The binder covers a patch of β-strands and adjoining loops on human RNA-binding protein 12 (RBM12), where a tyrosine and a phenylalanine lie among lysine, arginine and glutamine side chains.

Target sequence: FCVYLKGLPFEAENKHVIDFFKKLDIVEDSIYIAYGPNGKATGEGFVEFRNEADYKAALCRHKQYMGNRFIQVHPITK

Starting antibody Fv: VH: QVQLVQSGAEVKKPGASVKVSCKASGYTFTSYYMNWVRQAPRQGLEWMGMINPSGGDTYLNQKFKDRVTMTRDTSTSTVYMELSSLRSEDTAVYYCARSYWDTDEYYFDYWGQGTLVTVSS VL: DIVMTQTPLSLSVTPGQPASISCRSSQSLLYSDGETYFYWYLHKPGQPPQLLIYEVSNRFSGVPDRFSGSGSGTDFTLKISRVEAEDVGVYYCMQSIELPYTFGGGTKVEIK

This is the structural model for those sequences.
């Protein structure tokens, strides 16, 4: 039960992802934030949920804000 | 049809507060963010903030953060913007505007008629 | 905050002639989804602002095809192929990639 994230702020950390999905049963060790060759975040990330109900609730947070940036939450098709 | 109808013009003294309403009709109220944008005389447009009517979460322009409160009443499909500690530079027309946010789009598709707020001593 | 800079500040155009308005952003408006969160609005006298162009080049419903948008990254252009009397007003660019949303300073279009 995995989603990928777009639009993460340059300064995003695992704690910001946890807070964005608070009240959901997130697999904290699964949090991945992509960085480019310059060391800056690309805005992409990945996170896993422990159950289907929380995964569906996570998809409903699509276009809510983390700091100044709206976050896109997309299902993973694999 | 989508319609946003705002409350009438207001005249206030410096230091007072004003509360402007925006009543929505013709769509599912809780599915779209509502924004507030103002225009002072001879000035451009300025975004003040927005509210998600579904949960009531607000996102405010830092310039106004300590003086602006945005609320909503889902039973009447109405959004409110309250600006406190008014100054003469707050004299402006205040607009509500609905955000369209389906898929990859995010813009103000419908606007209210505007509410003139005049702050004078 | 993302600064949006419009040029020119005003245009006086003979009816039927073309007009062009530029907008430059202080940061790229390209989001990680491949979309560019850039918009044009028209504020006609006595009316609320109205959307003309969304996501750089898409005309909003009811907008005549004499309006066209182009650009990418930080540089954007609105063109009016033949200016008509109803096109009078102040044109604003806007970005929605990042809070606070910001508008350009406006370009006043008049008929001479």
């Amino acid at each position: 039960f995995c989603v990928y994230l777009k639009g993460l702020p340059f300064e995003a950390e695992n704690k910001h992802v946890i807070d964005f999905f608070k009240k959901l049963d997130i697999v904290e060790d699964s949090i991945y934030i992509a960085y480019g060759p310059n060391g800056k975040a690309t805005g992409e990330g990945f996170v896993e949920f422990r159950n289907e109900a929380d995964y569906k609730a996570a998809l409903c947070r699509h276009k809510q804000y983390m700091g100044n940036r709206f976050i896109q939450v997309h299902p993973i098709t694999k | 049809q989508v319609q946003l109808v705002q409350s009438g013009a207001e005249v206030k003294k410096p230091g007072a507060s004003v509360k402007v309403s925006c009543k929505a009709s013709g769509y599912t109220f809780t599915s779209y963010y509502m924004n507030w944008v103002r225009q002072a005389p001879r000035q451009g447009l300025e975004w003040m903030g927005m509210i998600n009517p579904s949960g009531g979460d607000t996102y405010l322009n830092q310039k106004f953060k300590d003086r602006v409160t945005m609320t909503r009443d889902t039973s009447t499909s109405t959004v409110y913007m309250e600006l406190s500690s008014l100054r003469s530079e707050d004299t402006a027309v205040y607009y509500c505007a609905r955000s369209y946010w389906d898929t990859d789009e995010y813009y103000f598709d419908y606007w209210g008629q505007g509410t003139l707020v005049t702050v004078s001593s | 905050d993302i600064v949006m800079t419009q040029t020119p500040l005003s245009l006086s155009v003979t009816p039927g002639q073309p007009a062009s308005i530029s907008c430059r952003s202080s940061q790229s408006l390209l989001y990680s989804d491949g979309e560019t969160y850039f918009y044009w609005y028209l504020h006609k006298p006595g009316q609320p602002p109205q959307l003309l162009i969304y996501e750089v080049s898409n005309r909003f419903s009811g907008v005549p095809d004499r309006f066209s948008g182009s650009g990418s990254g930080t540089d954007f252009t609105l063109k009016i192929s033949r200016v008509e009397a109803e096109d009078v007003g102040v044109y604003y660019c806007m970005q929605s990639i990042e809070l606070p949303y910001t508008f350009g300073g406006g370009t006043k279009v008049e008929i001479k």

Every structure and outcome here is computed, and none is measured. H: and L: mark the binder's heavy and light chains, and unprefixed residues are the target's. Numbering runs sequentially along each chain, without an antibody scheme. Each mutant is built on and compared with the baseline, the best design so far.

## Mutant 1

L:Q27E + L:S32T changes CDR-L1. The starting design has no reliable pose, so its contacts are unknown. Computed for this pair: essentially unaltered binding. L:Glu27 grazes Arg69, while L:Thr32 hydrogen-bonds to the Gly7 backbone and rests against Gly43, to no evident benefit.

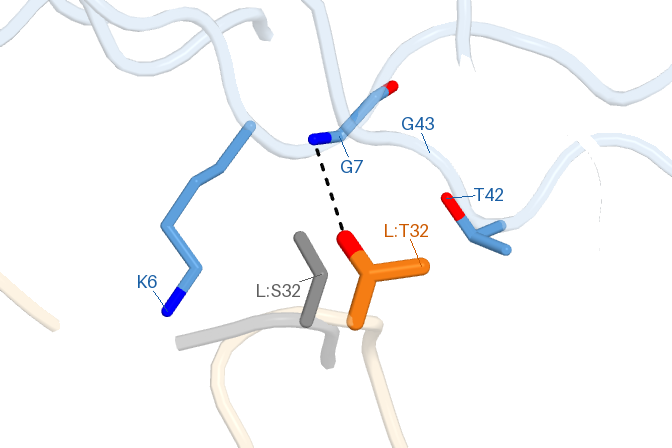
L:S32T near Lys6, Gly7 and Gly43, with the old side chain gray, the new one orange and target residues blue. In every panel, a dashed line is a polar contact in that particular model; the text follows the consensus of the predictions, so the two can differ.

## Mutant 2

H:N52Q + L:S32T lengthens a CDR-H2 amide and adds a methyl in CDR-L1, again with no known prior contacts. Predicted binding parallels the baseline's. This mutant cannot be placed reliably either.

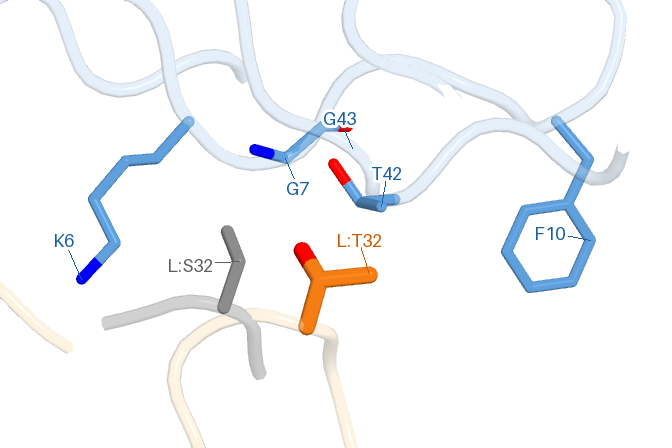
L:S32T near Lys6, Gly7 and Phe10.

## Mutant 3

H:D57E + L:S32T pairs the threonine with a longer CDR-H2 acid. Once these swaps are made, the binder is expected to grip about as tightly as the baseline. H:Glu57 hydrogen-bonds to Gln64, and L:Thr32 meets the Leu8 backbone and Phe10. The threonine's changing partners suggest an unsettled pose.

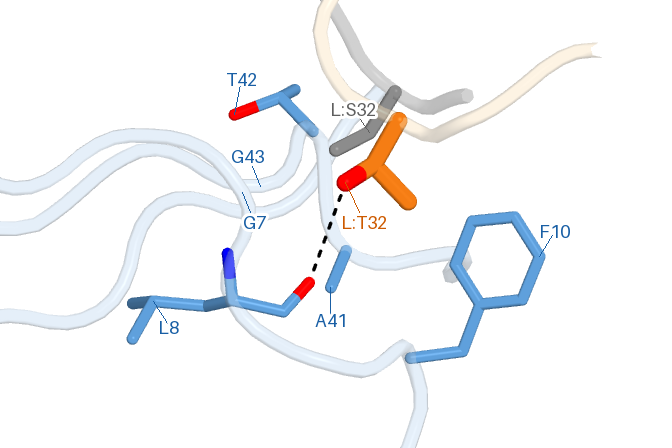
L:S32T near Leu8 and Phe10, with the old binder laid onto the new pose.

## Mutant 4

H:E105Q removes a CDR-H3 charge with no known partner. Against the baseline, it ties on predicted affinity. The pose remains uncertain.

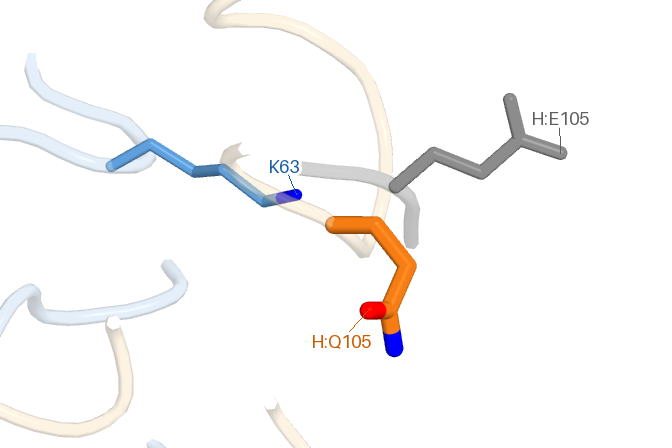
H:E105Q near Lys63.

## Mutant 5

H:D57E + H:Y59R + H:D104G alters CDR-H2 and CDR-H3 of the still unplaced starting design. According to the prediction, the binder becomes better at holding the target, and this is the new baseline. H:Arg59 lies against Tyr65 and hydrogen-bonds to the Tyr65 and Gly67 backbones. H:Gly104 brushes Lys63, and H:Glu57 has no lasting contact. Arginine's reach toward backbone carbonyls may anchor the pose, though no swap is isolated.

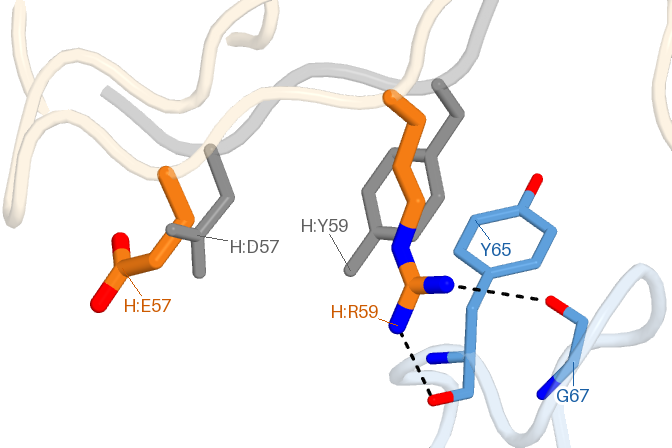
H:Y59R + H:D57E with Tyr65 and Gly67.

## Mutant 6

L:Q27E + L:E55L replaces a glutamine that grazes Arg69 and a CDR-L2 glutamate with no regular partner. Computed for this pair: weaker binding. The pose becomes unreliable, leaving no contacts to explain why.

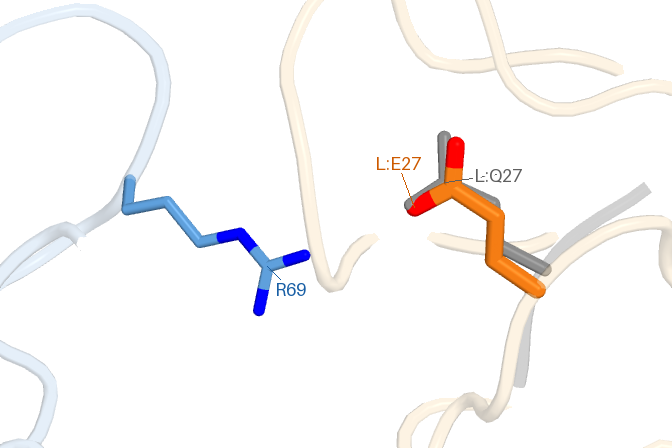
L:Q27E near Arg69.

## Mutant 7

L:Q27E + L:S32T returns, now with L:Gln27 grazing Arg69 and L:Ser32 hydrogen-bonding to Gln72 and, through its backbone, to Lys6. Modelled binding roughly matches the baseline's. L:Thr32 keeps both bonds, L:Glu27 forms a salt bridge with Arg69, and L:Asp33 packs against Lys63. L:Ile97 loses Arg69, perhaps offsetting those gains.

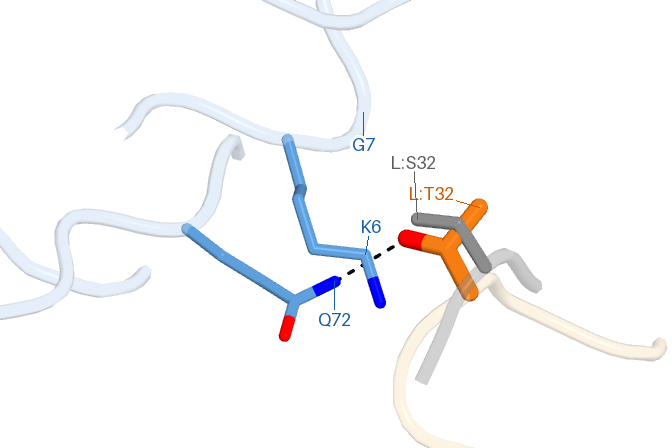
L:S32T with Lys6, Gly7 and Gln72.

## Mutant 8

L:L99G removes a CDR-L3 leucine that nestles against Tyr65 and Asn68 and shares a backbone hydrogen bond with Asn68. With this swap, the binder is expected to grip far more loosely than the baseline. No reliable pose survives. Glycine probably both removes hydrophobic packing and loosens the bonded backbone.

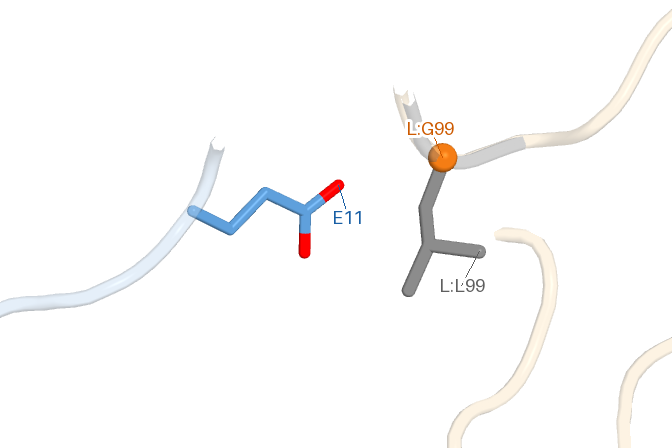
L:L99G with Glu11, the old binder laid onto the new pose.

## Mutant 9

H:W101Y + L:S32T changes a CDR-H3 tryptophan that skims Cys60 and Lys63, and the serine bonded to Lys6 and Gln72. The mutant ties with the baseline on predicted affinity. H:Tyr101 skims Lys63, L:Thr32 trades Gln72 for Gly7, and H:Tyr33 bonds to the Lys63 backbone. Meanwhile H:Arg59 loses its Gly67 bond, and Lys63 loses its salt bridge with L:Asp33 and hydrogen bond with L:Tyr37. The changes seem to cancel.

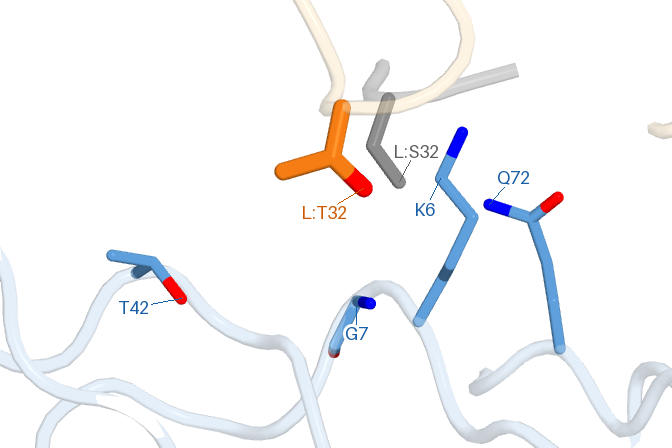
L:S32T with Lys6, Gly7, Thr42 and Gln72.

## Mutant 10

H:Y100G removes a CDR-H3 ring that has no lasting target contact. The prediction makes the binder better at holding the target, so the swap is kept. Glycine makes no steady contact either, so any explanation is indirect: it may let the loop settle more comfortably.

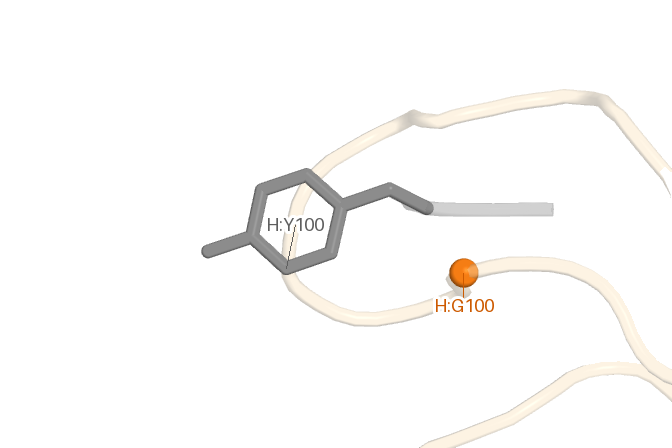
H:Y100G, with no target residue close enough to draw.

## Mutant 11

H:N52Q + H:G55E + H:E105T + L:Q27E + L:S32T spans three loops. Of the old residues, only L:Ser32 steadily engages the target, at Gln72. Computed for this set: tighter binding, making it the baseline. L:Thr32 keeps the Gln72 bond and adds packing and a backbone hydrogen bond with Lys6. L:Glu27 grazes Arg69, and H:Trp101 gains a bond to Gln64. These contacts may help, but no single swap can be credited.

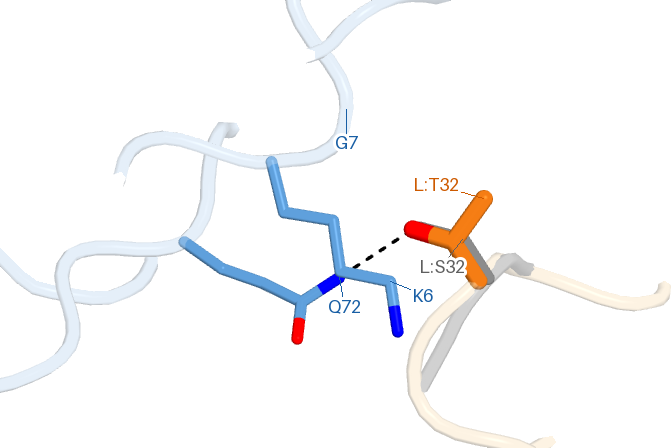
L:S32T beside Lys6, Gly7 and Gln72.

## Mutant 12

H:R59I + H:D102N replaces the arginine bonded to Tyr65 and Gly67, and an unengaged CDR-H3 aspartate. Predicted binding underperforms the baseline's. H:Ile59 still lies against Tyr65, but its side chain cannot donate hydrogen bonds, a plausible cost. H:Asn102 brushes Cys60, His62 and Gln64, while H:Trp101 loses packing and a bond with Gln64, so either swap could be responsible.

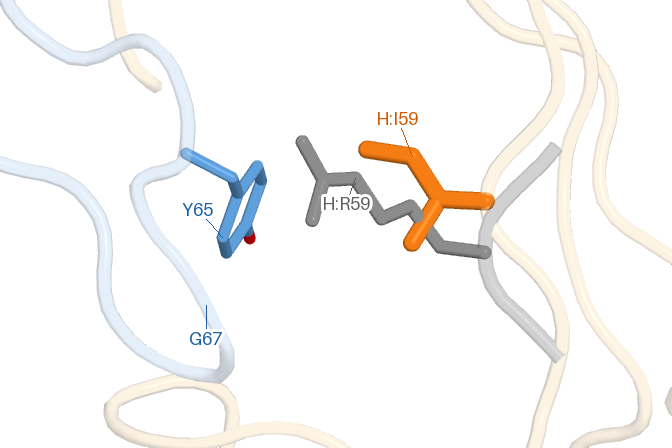
H:R59I with Tyr65 and Gly67.

## Mutant 13

H:Q52H + H:T105S changes two residues without persistent contacts. Once they are swapped, the binder is expected to grip more loosely than the baseline. H:His52 just reaches Gln64, H:Trp101 loses a bond to it, and L:Thr32 stops packing against Lys6. Disturbance of these other contacts may account for the decline.

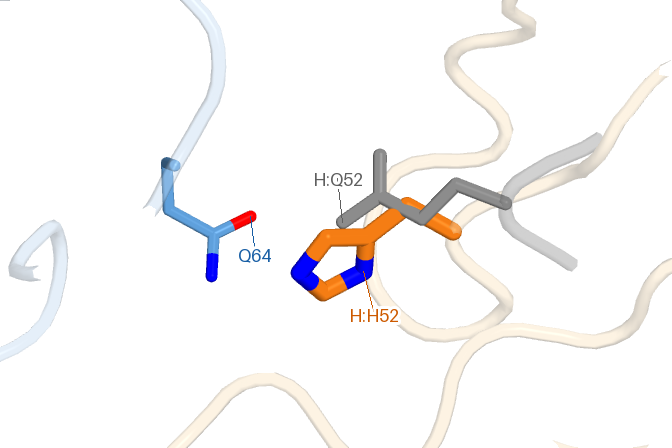
H:Q52H near Gln64.

## Mutant 14

H:T105E + L:E55Q + L:V56G + L:F60A restores a CDR-H3 acid and remodels CDR-L2, all at positions without steady contacts. Against the baseline, it wins slightly on predicted affinity and is carried forward. The new residues stay unengaged. The H:Gly104 backbone gains a bond to Lys63 and L:Ile97 leaves Arg69, suggesting a small indirect adjustment.

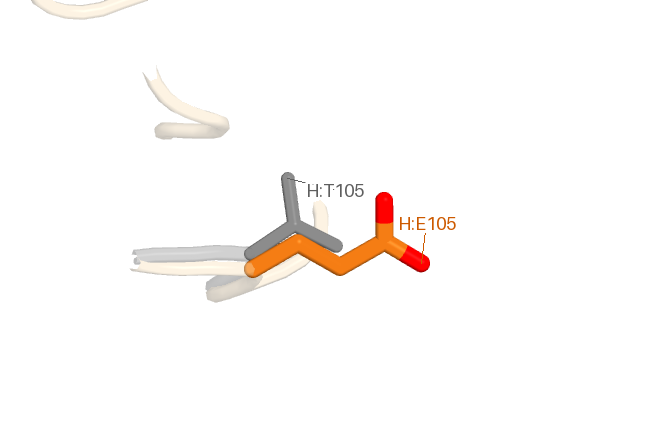
H:T105E, with no target residue within drawing range.

## Mutant 15

H:G56D + H:E105D + L:Q55L also changes residues lacking regular partners. According to the prediction, the binder is no better or worse at holding the target. The new residues find no partners either. Elsewhere, an H:Glu57 salt bridge with Lys22 and H:Tyr106 packing against Lys63 may balance the loss of H:Arg59's bond to Tyr65 and L:Asp33's bridge to Lys63.

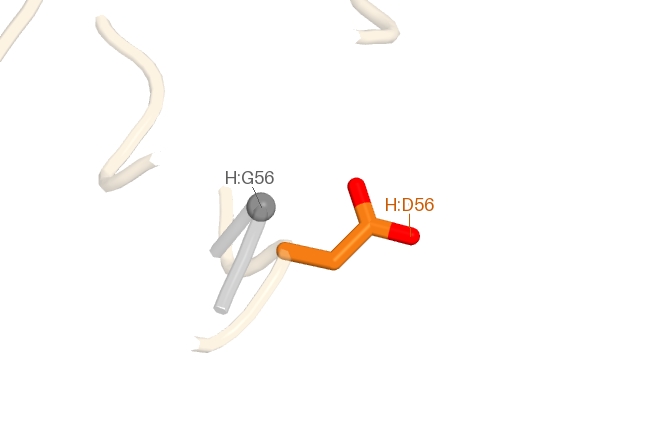
H:G56D, with no target residue near enough to show.

## Mutant 16

H:W101L + L:Y31F + L:D33S changes three contacting residues. H:Trp101 packs and bonds with Gln64, and L:Asp33 pairs with Lys63. L:Tyr31 lies against Gly7, Phe70 and Gln72 and bonds to the Phe70 backbone. Computed for this set: far weaker binding, with no dependable pose. Mutants 9 and 15 tolerate losing the salt bridge, so the missing indole or tyrosine hydroxyl seems the likelier cause, though neither is isolated.

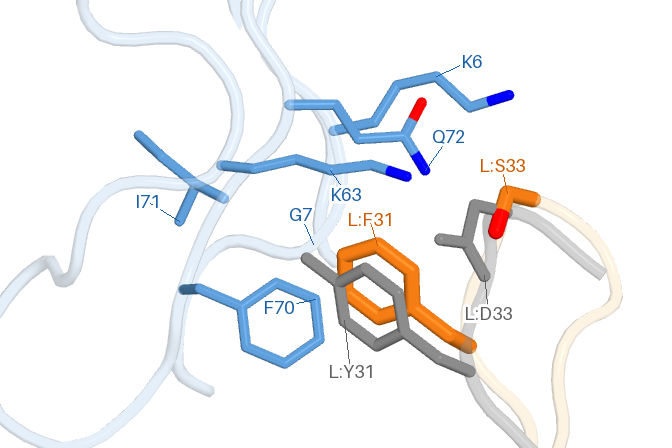
L:Y31F + L:D33S with Gly7, Lys63, Phe70 and Gln72.

## Mutant 17

H:L60Y + H:N61A + H:E105D + L:G34D + L:Q55L changes two heavy framework residues and three loop residues, none steadily touching the target. Modelled binding slightly outperforms the baseline's, and the swaps are kept. They add no lasting contacts, and L:Asp33 loses its bridge to Lys63, so the contacts leave the gain unexplained.

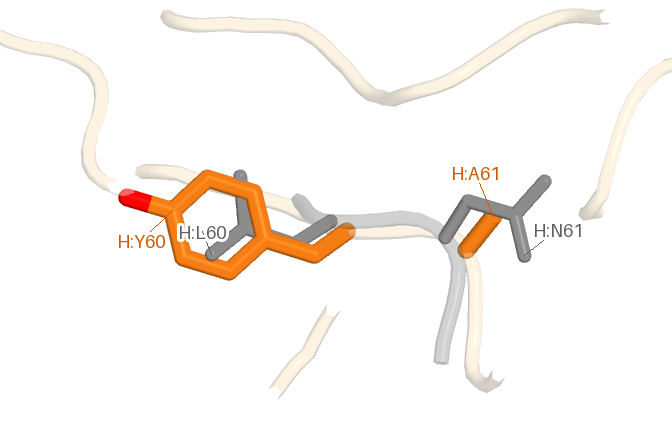
H:L60Y + H:N61A, with no target residue close enough to draw.

## Mutant 18

L:S96Y enlarges a CDR-L3 serine that skims Tyr65 and Phe70. With this swap, the binder is expected to grip far more loosely than the baseline. The tyrosine still only skims both. H:Tyr106 loses its Tyr65 packing and its bond to the Lys63 backbone, and H:Gly104 loses its Lys63 bond. The ring probably crowds CDR-H3. New Lys63 contacts from H:Trp101 and H:Tyr106, and an H:Glu55 salt bridge with Lys23, do not compensate.

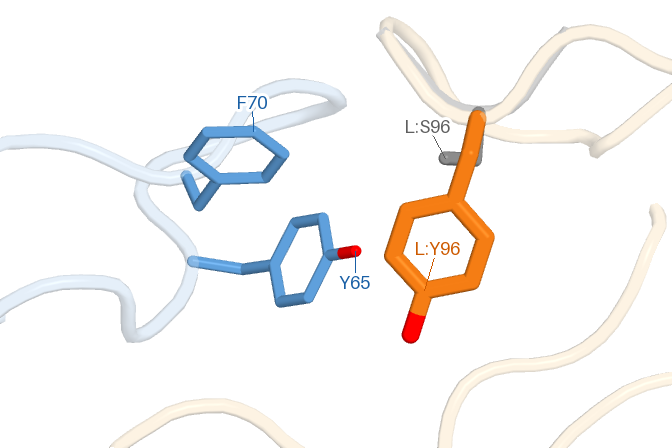
L:S96Y with Tyr65 and Phe70.

## The resulting design

Mutant 17 is the best overall, with predicted binding far better than the start's. It accumulates the swaps of mutants 5, 10, 11, 14 and 17.

Its sequence: VH: QVQLVQSGAEVKKPGASVKVSCKASGYTFTSYYMNWVRQAPRQGLEWMGMIQPSEGETRYAQKFKDRVTMTRDTSTSTVYMELSSLRSEDTAVYYCARSGWDTGDYYFDYWGQGTLVTVSS VL: DIVMTQTPLSLSVTPGQPASISCRSSESLLYTDDETYFYWYLHKPGQPPQLLIYLGSNRASGVPDRFSGSGSGTDFTLKISRVEAEDVGVYYCMQSIELPYTFGGGTKVEIK

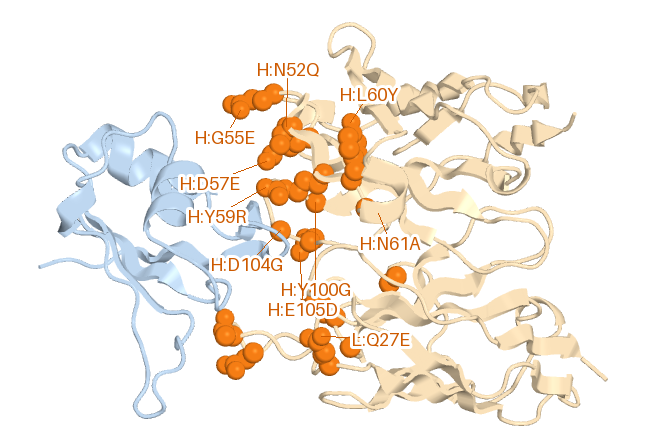
The whole final complex, with the target pale blue, the binder pale orange and side chains that differ from the start as orange spheres.

## What the target wants

The predictions favor aromatic and hydrophobic side chains around Tyr65 and Phe70. H:Tyr33, H:Met50, H:Tyr106 and L:Leu99 surround Tyr65, which also hydrogen-bonds to L:Tyr101. L:Tyr31, L:Tyr37 and H:Tyr106 cover Phe70, and H:Trp101 rests against Gln64.

They also favor hydrogen bonds to the target's backbone, from a long donor at H:Arg59, tyrosines at L:Tyr31 and H:Tyr106, and the L:Leu99 main chain. At the edges, a small hydroxyl residue at L:Thr32 meets Lys6 and Gln72, and an acid at L:Glu98 pairs with Arg69. Glycine is preferred to tyrosine at H:100.

The predictions argue most clearly against stripping L:Leu99 of its side chain or putting a bulky ring at L:Ser96. Combined swaps that replace H:Arg59, or H:Trp101 together with L:Tyr31, also fare poorly, and extra salt bridges bring no dependable gain in predicted binding.